# Side-chain substitutions in an antibody Fv against a DUF2007 protein

A phenylalanine on a helix marked the site, with aliphatic side chains beside it and several acidic residues around them. It belonged to the target, a DUF2007 domain-containing protein from Alphaproteobacteria.

Target sequence: MIEVHRTNDPVEMSFVQAVLKEAGIKTFVTDDQTSSLYGGSLKQLRPRLMVADDDAEEAKRLLKEAFAEIAKSEGA

Starting Fv: VH: QVQLQQWGAGLLKPSETLSLTCAVYGGSDGIYDYSWIRQPPGKGLEWIGEISESGSATYNPSLKSRVTMSVDTSKNQFSLKVSSVTAADTAVYFCARAEYGTYNYDVWGKGTTVTVSS VL: QSVLTQPPSASGTPGQRVSISCSGSSSSLRYKLVWWYQQLPGTAPKLLIFLNWNRPSGVPDRFSGSKSGTSASLAISGLRSEDEADYYCAATALLLKILVFGTGTKVTVL

Modelled complex:
């Protein structure tokens, strides 16, 4: 299992899961109850998005593309 | 059972400041974000902004220059101010609550009608 | 410029399935998450669907959300007279942390 994303924002976590689900990539969230208590304000306790080793390269590429497109549409 | 009750001045002249307050009754132990959403007569919903219990606020960019939200945790209240109102600010204003970090507005006030005279 | 376009109206008879689309005017919903709200006449909105297709507790399963890369849809199966209402999609701008509502759809039960 490889970490491909980490966030304490539950909407952002759902977004990245949806991106990978559309591409047929199974995802797993490692949940830390301390991070959920304060929305993950502690940097070491943020939930992690995990994928199988064989999917990690494609998952990272897809997430990078998604965030690049969001940055263009929201920031530009 | 959680309820939101809202109040404020309903009739304003152009250039005045709209001021609304929303109080939370039957609160729970969770962490929440609070929002104001408005609806002009016969038109759709417009998200105005959201404020956390810590006082951190985010506003609709089209309104940001005129909008201020605040929270008073000692009274379980949150407030909206809209400065320099015009007829375009005539609407029903709703307060709403969502679980922290979500836009799941599942508790709403009944709405306050605000009319800005022309 | 961020406008979520919905058809102005939709109608059906009791028992029919009605679908409401939601799409971006200048960009697709591909990289956005979608909520749906019901507004009965004279009332505040009610959350029907969150995060594309999830129903809150208490929302009947005849309401369903779907999302295909470029658009989102709310479906009402087994249409009932109490479903006559306005329906709004909403989407988040993830980095700006703002919400945008759609133009709204009036559903009429014939």
């Amino acid at each position: 299992m490889i970490e491909v994303h980490r966030t304490n924002d539950p909407v952002e976590m759902s977004f990245v899961q949806a991106v990978l689900k559309e591409a047929g990539i199974k995802t797993f969230v490692t949940d830390d109850q301390t991070s959920s208590l304060y929305g993950g304000s502690l940097k070491q306790l943020r939930p992690r998005l995990m994928v199988a080793d064989d999917d990690a390269e494609e998952a990272k590429r897809l997430l990078k593309e998604a965030f690049a497109e969001i940055a263009k549409s929201e920031g530009a | 059972q959680v309820q939101l009750q809202q109040w404020g001045a309903g009739l304003l002249k152009p250039s005045e400041t709209l001021s609304l307050t929303c109080a939370v009754y039957g609160g729970s132990d969770g962490i929440y974000d609070y929002s104001w959403i408005r609806q002009p007569p016969g038109k759709g919903l417009e998200w105005i902004g959201e404020i956390s219990e810590s006082g951190s606020a985010t506003y609709n960019p089209s309104l940001k220059s005129r909008v201020t939200m605040s929270v008073d945790t000692s009274k379980n209240q949150f407030s909206l101010k809209v400065s320099s109102v015009t007829a375009a600010d005539t609407a029903v204003y709703f307060c709403a609550r969502a679980e922290y970090g979500t836009y799941n507005y599942d508790v709403w006030g009944k709405g306050t009608t605000v009319t800005v005279s022309s | 410029q961020s406008v979520l376009t919905q058809p102005p109206s939709a109608s059906g008879t009791p028992g029919q399935r009605v679908s409401i689309s939601c799409s971006g005017s200048s960009s697709s919903l591909r990289y956005k998450l979608v909520w749906w709200y019901q507004q009965l006449p004279g009332t505040a909105p009610k959350l029907l669907i969150f995060l594309n297709w999830n129903r809150p507790s208490g929302v009947p399963d005849r309401f369903s959300g779907s999302k295909s890369g470029t658009s989102a849809s709310l479906a009402i199966s087994g249409l009932r007279s109490e479903d006559e209402a306005d329906y709004y999609c909403a989407a988040t701008a993830l980095l700006l942390k703002i919400l945008v509502f759609g133009t709204g759809t009036k559903v009429t039960v014939l």

Every structure and binding effect here was computed, not measured. Numbering runs sequentially along each chain. Binder residues are labelled heavy or light, and all others are the target's.

At the start, the phenylalanine, Phe15, lay against light Tyr31 and light Leu33 of CDR-L1 and light Leu94 of CDR-L3. The CDR-L3 backbone hydrogen-bonded to Glu74, and light Lys97 paired with Asp9. Each trial was built on, and compared with, the best design so far, called the baseline.

## Trial 1: light L96R

Light L96R was predicted to be tolerated, leaving the baseline unchanged. This CDR-L3 position kept its packing and backbone hydrogen bond with Glu74, while arginine added a bond to the Glu74 backbone. The extra bond brought no evident benefit.

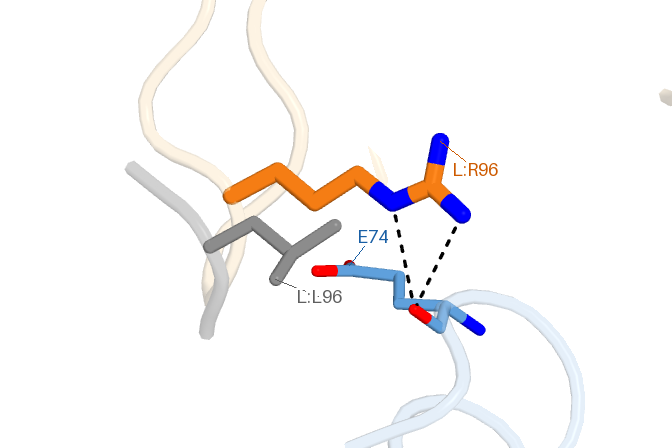
Light L96R beside Glu74, with the old side chain in gray, the new one in orange and the target in blue. Here and below, any dashes link polar atoms that lie close in one sampled model; only those that persist from model to model count as bonds in the text.

## Trial 2: heavy G101L, light T92L

Heavy G101L with light T92L scored above the baseline, and both were carried forward. The original residues had only grazed the target. Now heavy Leu101 in CDR-H3 rested on Pro10, and light Leu92 in CDR-L3 on Val11. Covering these nonpolar residues probably helped, although neither substitution was tested alone.

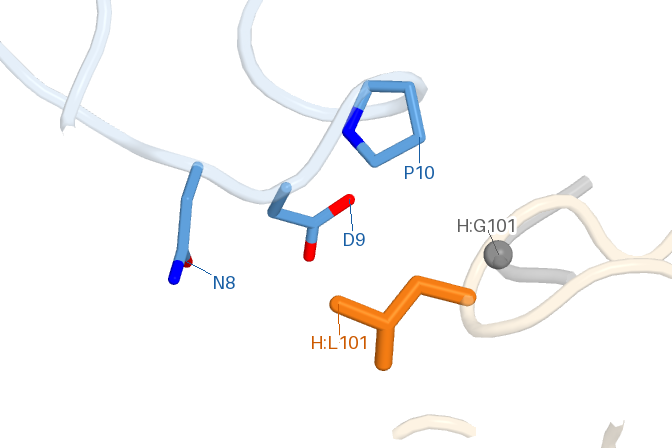
Heavy G101L with Asn8, Asp9 and Pro10.

## Trial 3: light L51N

Predicted affinity was much higher with light L51N, which joined the baseline. In CDR-L2, leucine had pressed against Val11 and Ser14. Asparagine instead hydrogen-bonded to Ser14, plausibly a better match for a small polar residue.

Contacts also shifted elsewhere. Heavy Leu101 gained packing against Asp9 and a backbone-to-backbone hydrogen bond with Val11, while heavy Tyr103 reached Val11 and light Leu33 lost it. Part of the gain may have come from this closer seating of CDR-H3.

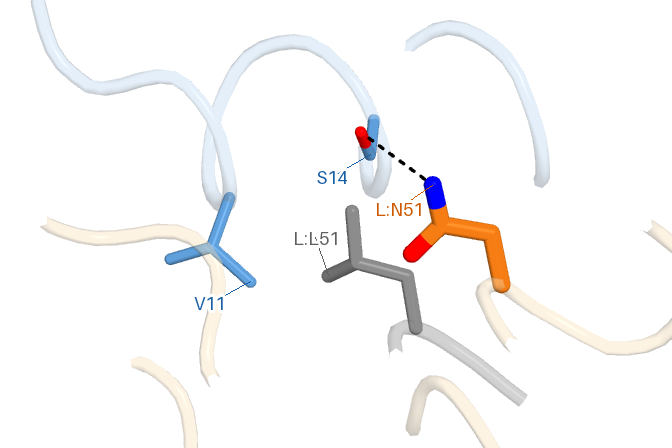
Light L51N next to Val11 and Ser14.

## Trial 4: heavy Y103L; light W53D, L94Y, L96H

Heavy Y103L with light W53D, L94Y and L96H came out far behind in the prediction and was dropped. Heavy Leu103 scarcely reached Val11, which also lost its bond to heavy Leu101 and its contact with light Trp35. In CDR-L2, light Asp53 formed a salt bridge with Lys21, where tryptophan had covered Ala18, Lys21 and Glu22.

Light Tyr94 gained a hydrogen bond to Glu12 but left Phe15 and Ile70, and light His96 traded the earlier Glu74 contacts for a bond to that residue's backbone. The new polar contacts apparently could not repay the lost packing.

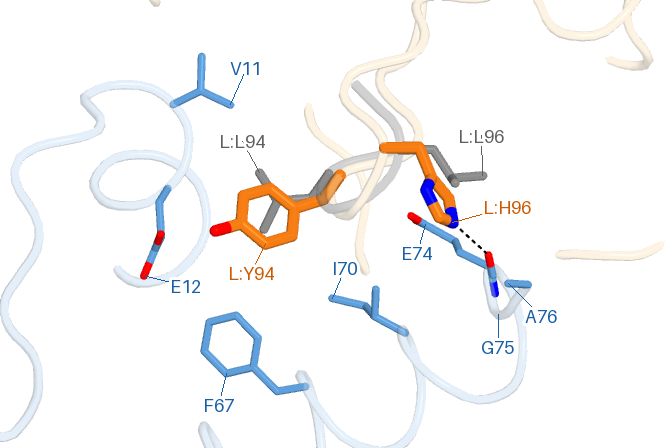
Light L94Y and L96H among target residues including Val11, Glu12, Phe67, Ile70 and Glu74.

## Trial 5: heavy Y100I, L101G; light Y31W, L95H

Together, heavy Y100I and L101G and light Y31W and L95H were predicted to be advantageous, and all entered the baseline. Light Trp31 kept tyrosine's contacts with Phe15, Ala66 and Glu69, gave up Ile70, and added Val19 and Glu65. Beside it, light Arg30 gained a salt bridge to Glu65. Light His95 exchanged packing on Ala71 and Glu74 for Phe67, which light Leu94 now touched too.

Heavy Ile100, like the tyrosine, only brushed Pro10. Heavy Gly101 lost leucine's packing but kept the backbone bond to Val11. Broader aromatic coverage of the helices could explain the gain, but no single substitution could be credited.

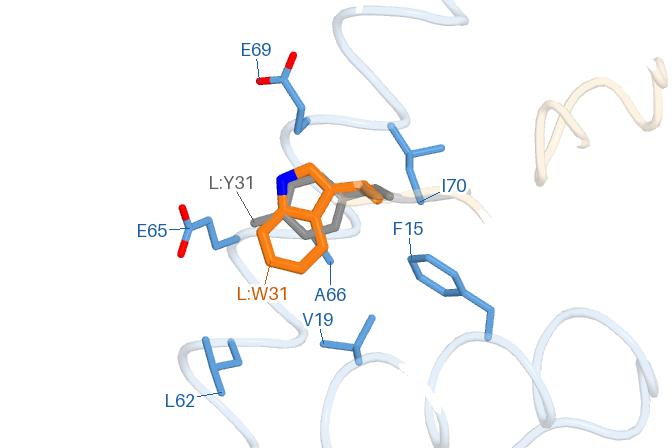
Light Y31W with Phe15, Val19, Glu65, Ala66, Glu69 and their neighbours.

## Trial 6: light W31L, L94N, L95A position change, and L96H

Light W31L, L94N, H95A and L96H together scored far below the baseline. The variant could not be placed reliably on the target, so its contacts were unknown. Smaller or more polar side chains had presumably weakened the packing around Phe15, Phe67 and Ile70.

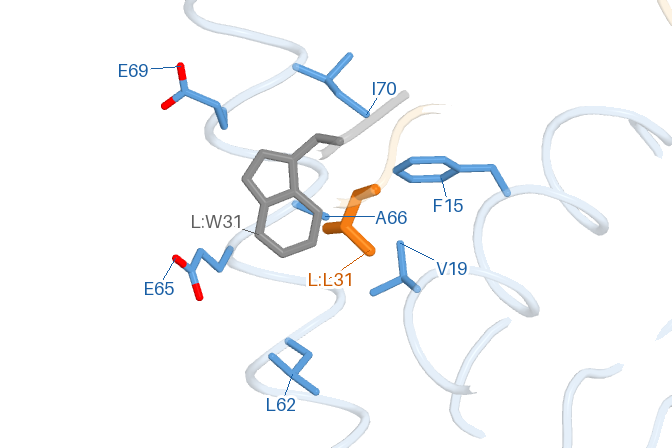
Light W31L laid onto the baseline pose, near Phe15, Val19, Ala66 and Glu69.

## Trial 7: light L33D

On its own, light L33D was predicted to be severely damaging, and no dependable complex emerged. Leucine had sat against Ser14 and Phe15. Aspartate would probably bury a charge beside the aromatic ring, with no positive partner to offset the loss of water.

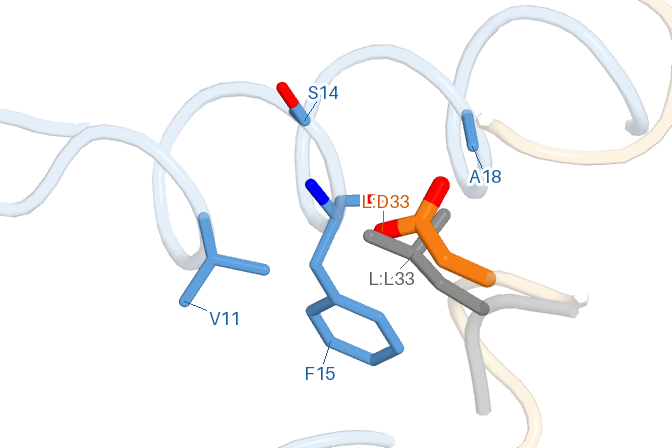
Light L33D overlaid on the baseline pose with Val11, Ser14, Phe15 and Ala18.

## Trial 8: heavy G101L; light L92V, A93H, L94R

The variant carrying heavy G101L and light L92V, A93H and L94R was far inferior by the score, and its binding mode was uncertain. Heavy Leu101 had been accommodated earlier, which pointed toward CDR-L3. Arginine may have fitted poorly where light Leu94 met Val11, Phe15, Phe67 and Ile70, though the neighbouring substitutions could also have contributed.

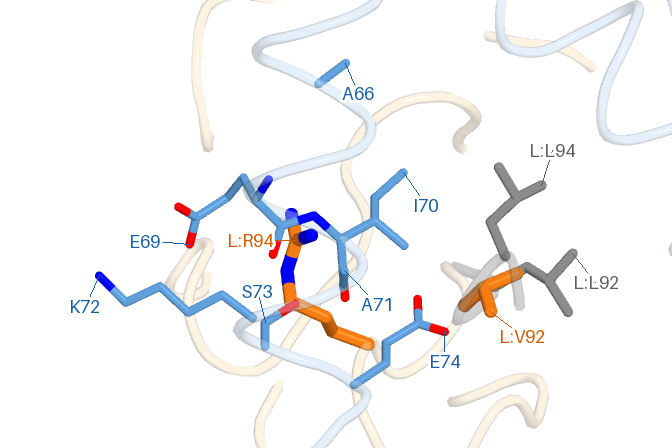
Light L94R and L92V placed on the baseline pose, with Ala66 and Glu69 through Glu74.

## Trial 9: light L33N, N51G

With light L33N and N51G, predicted affinity was much lower and the modelled orientation was unreliable. Glycine removed the side chain that had bonded to Ser14, while light Asn33 put a polar amide where leucine had met Phe15. Either change could have accounted for the loss.

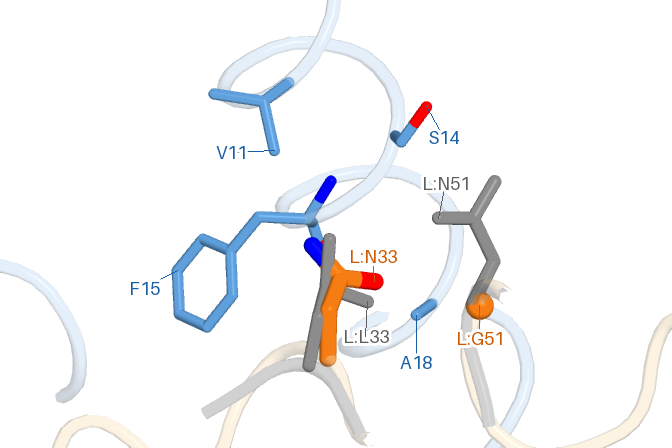
Light L33N and N51G superimposed on the baseline pose beside Val11, Ser14, Phe15 and Ala18.

## Trial 10: light L96I

Light L96I scored level with the baseline and was not kept. Isoleucine reproduced leucine's packing and backbone hydrogen bond with Glu74. Since arginine had also been tolerated, this position seemed to act mainly through its backbone.

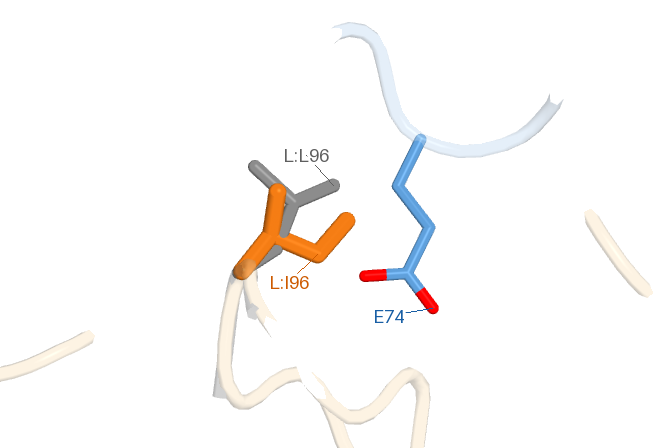
Light L96I alongside Glu74.

## Trial 11: heavy Y103V; light R30S, L33I, L94Y

Combining heavy Y103V with light R30S, L33I and L94Y put the design far behind in the prediction, without a trustworthy pose. Serine could not preserve the Glu65 salt bridge, and the other substitutions reshaped side chains lying on Val11 or Phe15. Light Tyr94 had again appeared in a losing variant, but its own effect remained unresolved.

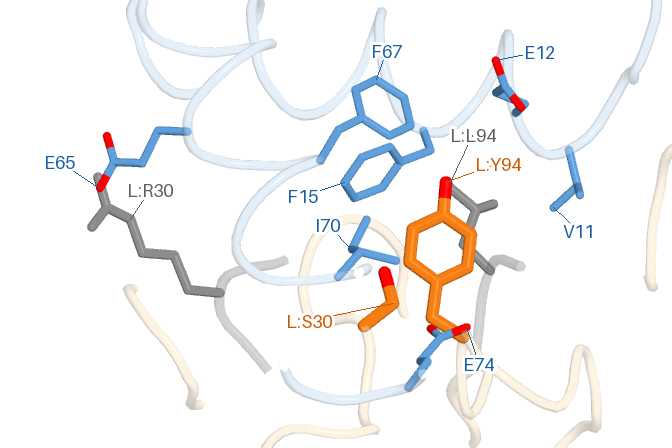
Light L94Y and R30S laid onto the baseline pose, with Val11, Phe15, Glu65 and Ile70 among the residues drawn.

## Trial 12: light A93I, H95R

Predicted affinity was about unchanged by light A93I and H95R, so the baseline stood. Light Ile93 touched Glu74 as alanine had. Light Arg95 kept Ile70 and the backbone bond to Glu74 but exchanged Phe67 for Ala71. Light Leu94 lost Glu12, Phe67 and Ile70 while retaining Val11 and Phe15. The contacts did not explain why those losses cost so little.

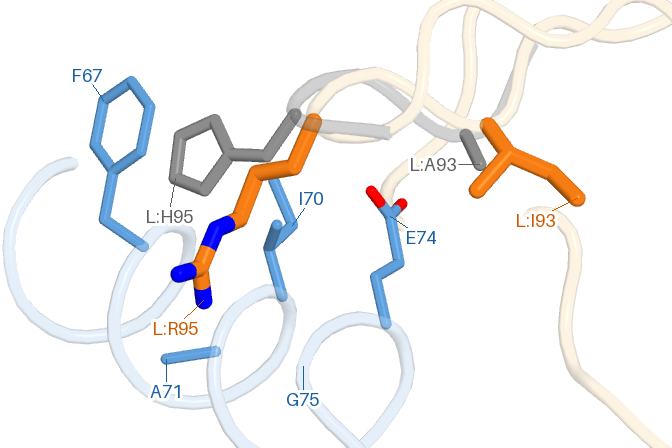
Light H95R and A93I with Phe67, Ile70, Ala71, Glu74 and Gly75.

## Trial 13: heavy I100L, light K97F

Heavy I100L paired with light K97F scored far below the baseline and gave no convincing complex. Heavy Ile100 had hardly contacted Pro10, whereas light Lys97 had formed a salt bridge with Asp9. Losing that charge pair was the likelier cause, though it was not isolated.

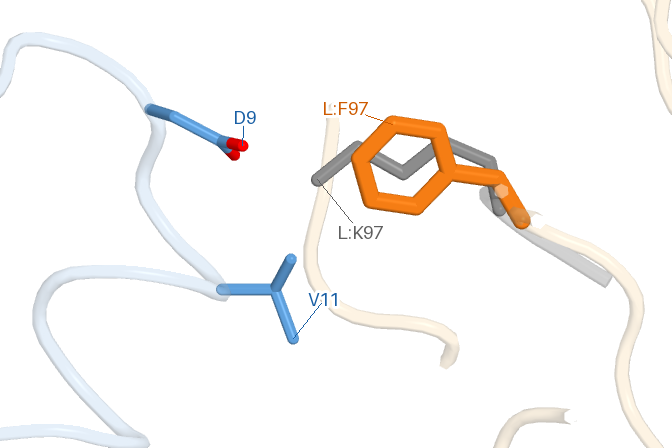
Light K97F overlaid on the baseline pose near Asp9 and Val11.

## Trial 14: heavy T102M; light N51S, L92A, L94W

Heavy T102M with light N51S, L92A and L94W was predicted to be highly damaging, and the new contacts could not be assigned. Light Ser51 may have fallen short of Ser14, light Ala92 offered Val11 less surface, and light Trp94 may have been too bulky. Heavy Thr102 had only skimmed Pro10 and Val11.

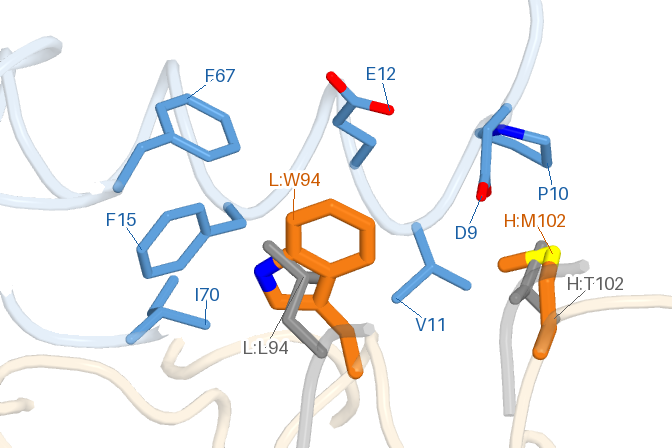
Light L94W and heavy T102M with Asp9 through Glu12, Phe15, Phe67 and Ile70.

## Trial 15: heavy Y103M; light R30H, W31F, W53D

By the score, heavy Y103M with light R30H, W31F and W53D was far inferior. The Fv adopted a different pose, in which heavy Met103 met Pro10 and Ser14 as well as Val11. Light His30 lacked the Glu65 salt bridge, and neither light Phe31 nor light Asp53 held a consistent contact. Removing both tryptophans probably cost too much coverage of the helices.

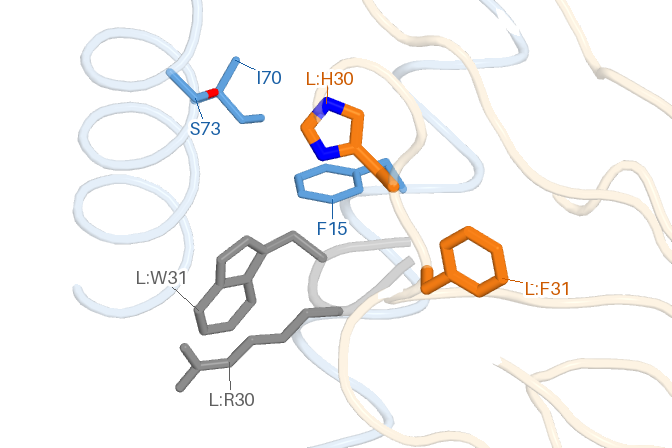
Light W31F and R30H near Phe15, Ile70 and Ser73, with the old binder laid onto the new pose.

## The best design

The baseline set in trial 5 was the best overall and scored far above the start. It differed from that sequence by heavy Y100I and light Y31W, L51N, T92L and L95H.

Final Fv: VH: QVQLQQWGAGLLKPSETLSLTCAVYGGSDGIYDYSWIRQPPGKGLEWIGEISESGSATYNPSLKSRVTMSVDTSKNQFSLKVSSVTAADTAVYFCARAEIGTYNYDVWGKGTTVTVSS VL: QSVLTQPPSASGTPGQRVSISCSGSSSSLRWKLVWWYQQLPGTAPKLLIFNNWNRPSGVPDRFSGSKSGTSASLAISGLRSEDEADYYCAALALHLKILVFGTGTKVTVL

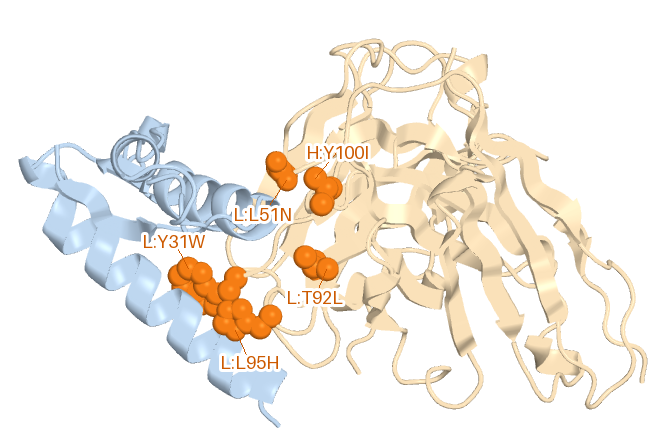
The whole final complex, with the target pale blue, the binder pale orange and side chains that differ from the start as orange spheres.

## What this target wants from a binder

The predictions favored nonpolar cover over Val11 and Phe15, supplied by leucines at light 33, 92 and 94 together with light Trp35 and heavy Tyr103. Large aromatics at light 31 and 53 extended that cover along the helices, though they were only varied alongside other positions.

The clearest polar preference was asparagine over leucine at light 51, facing Ser14. The favored design also paired light Lys97 with Asp9 and light Arg30 with Glu65. Backbone hydrogen bonds joined heavy 101 to Val11 and light 94 to 96 to Glu74, and light 93, 95 and 96 allowed some side-chain variety.

The clearest thing to avoid was aspartate at light 33, beside Phe15. The predictions also disfavored every combination that replaced light Leu94, shrank the tryptophan at light 31 or 53, or removed either salt bridge.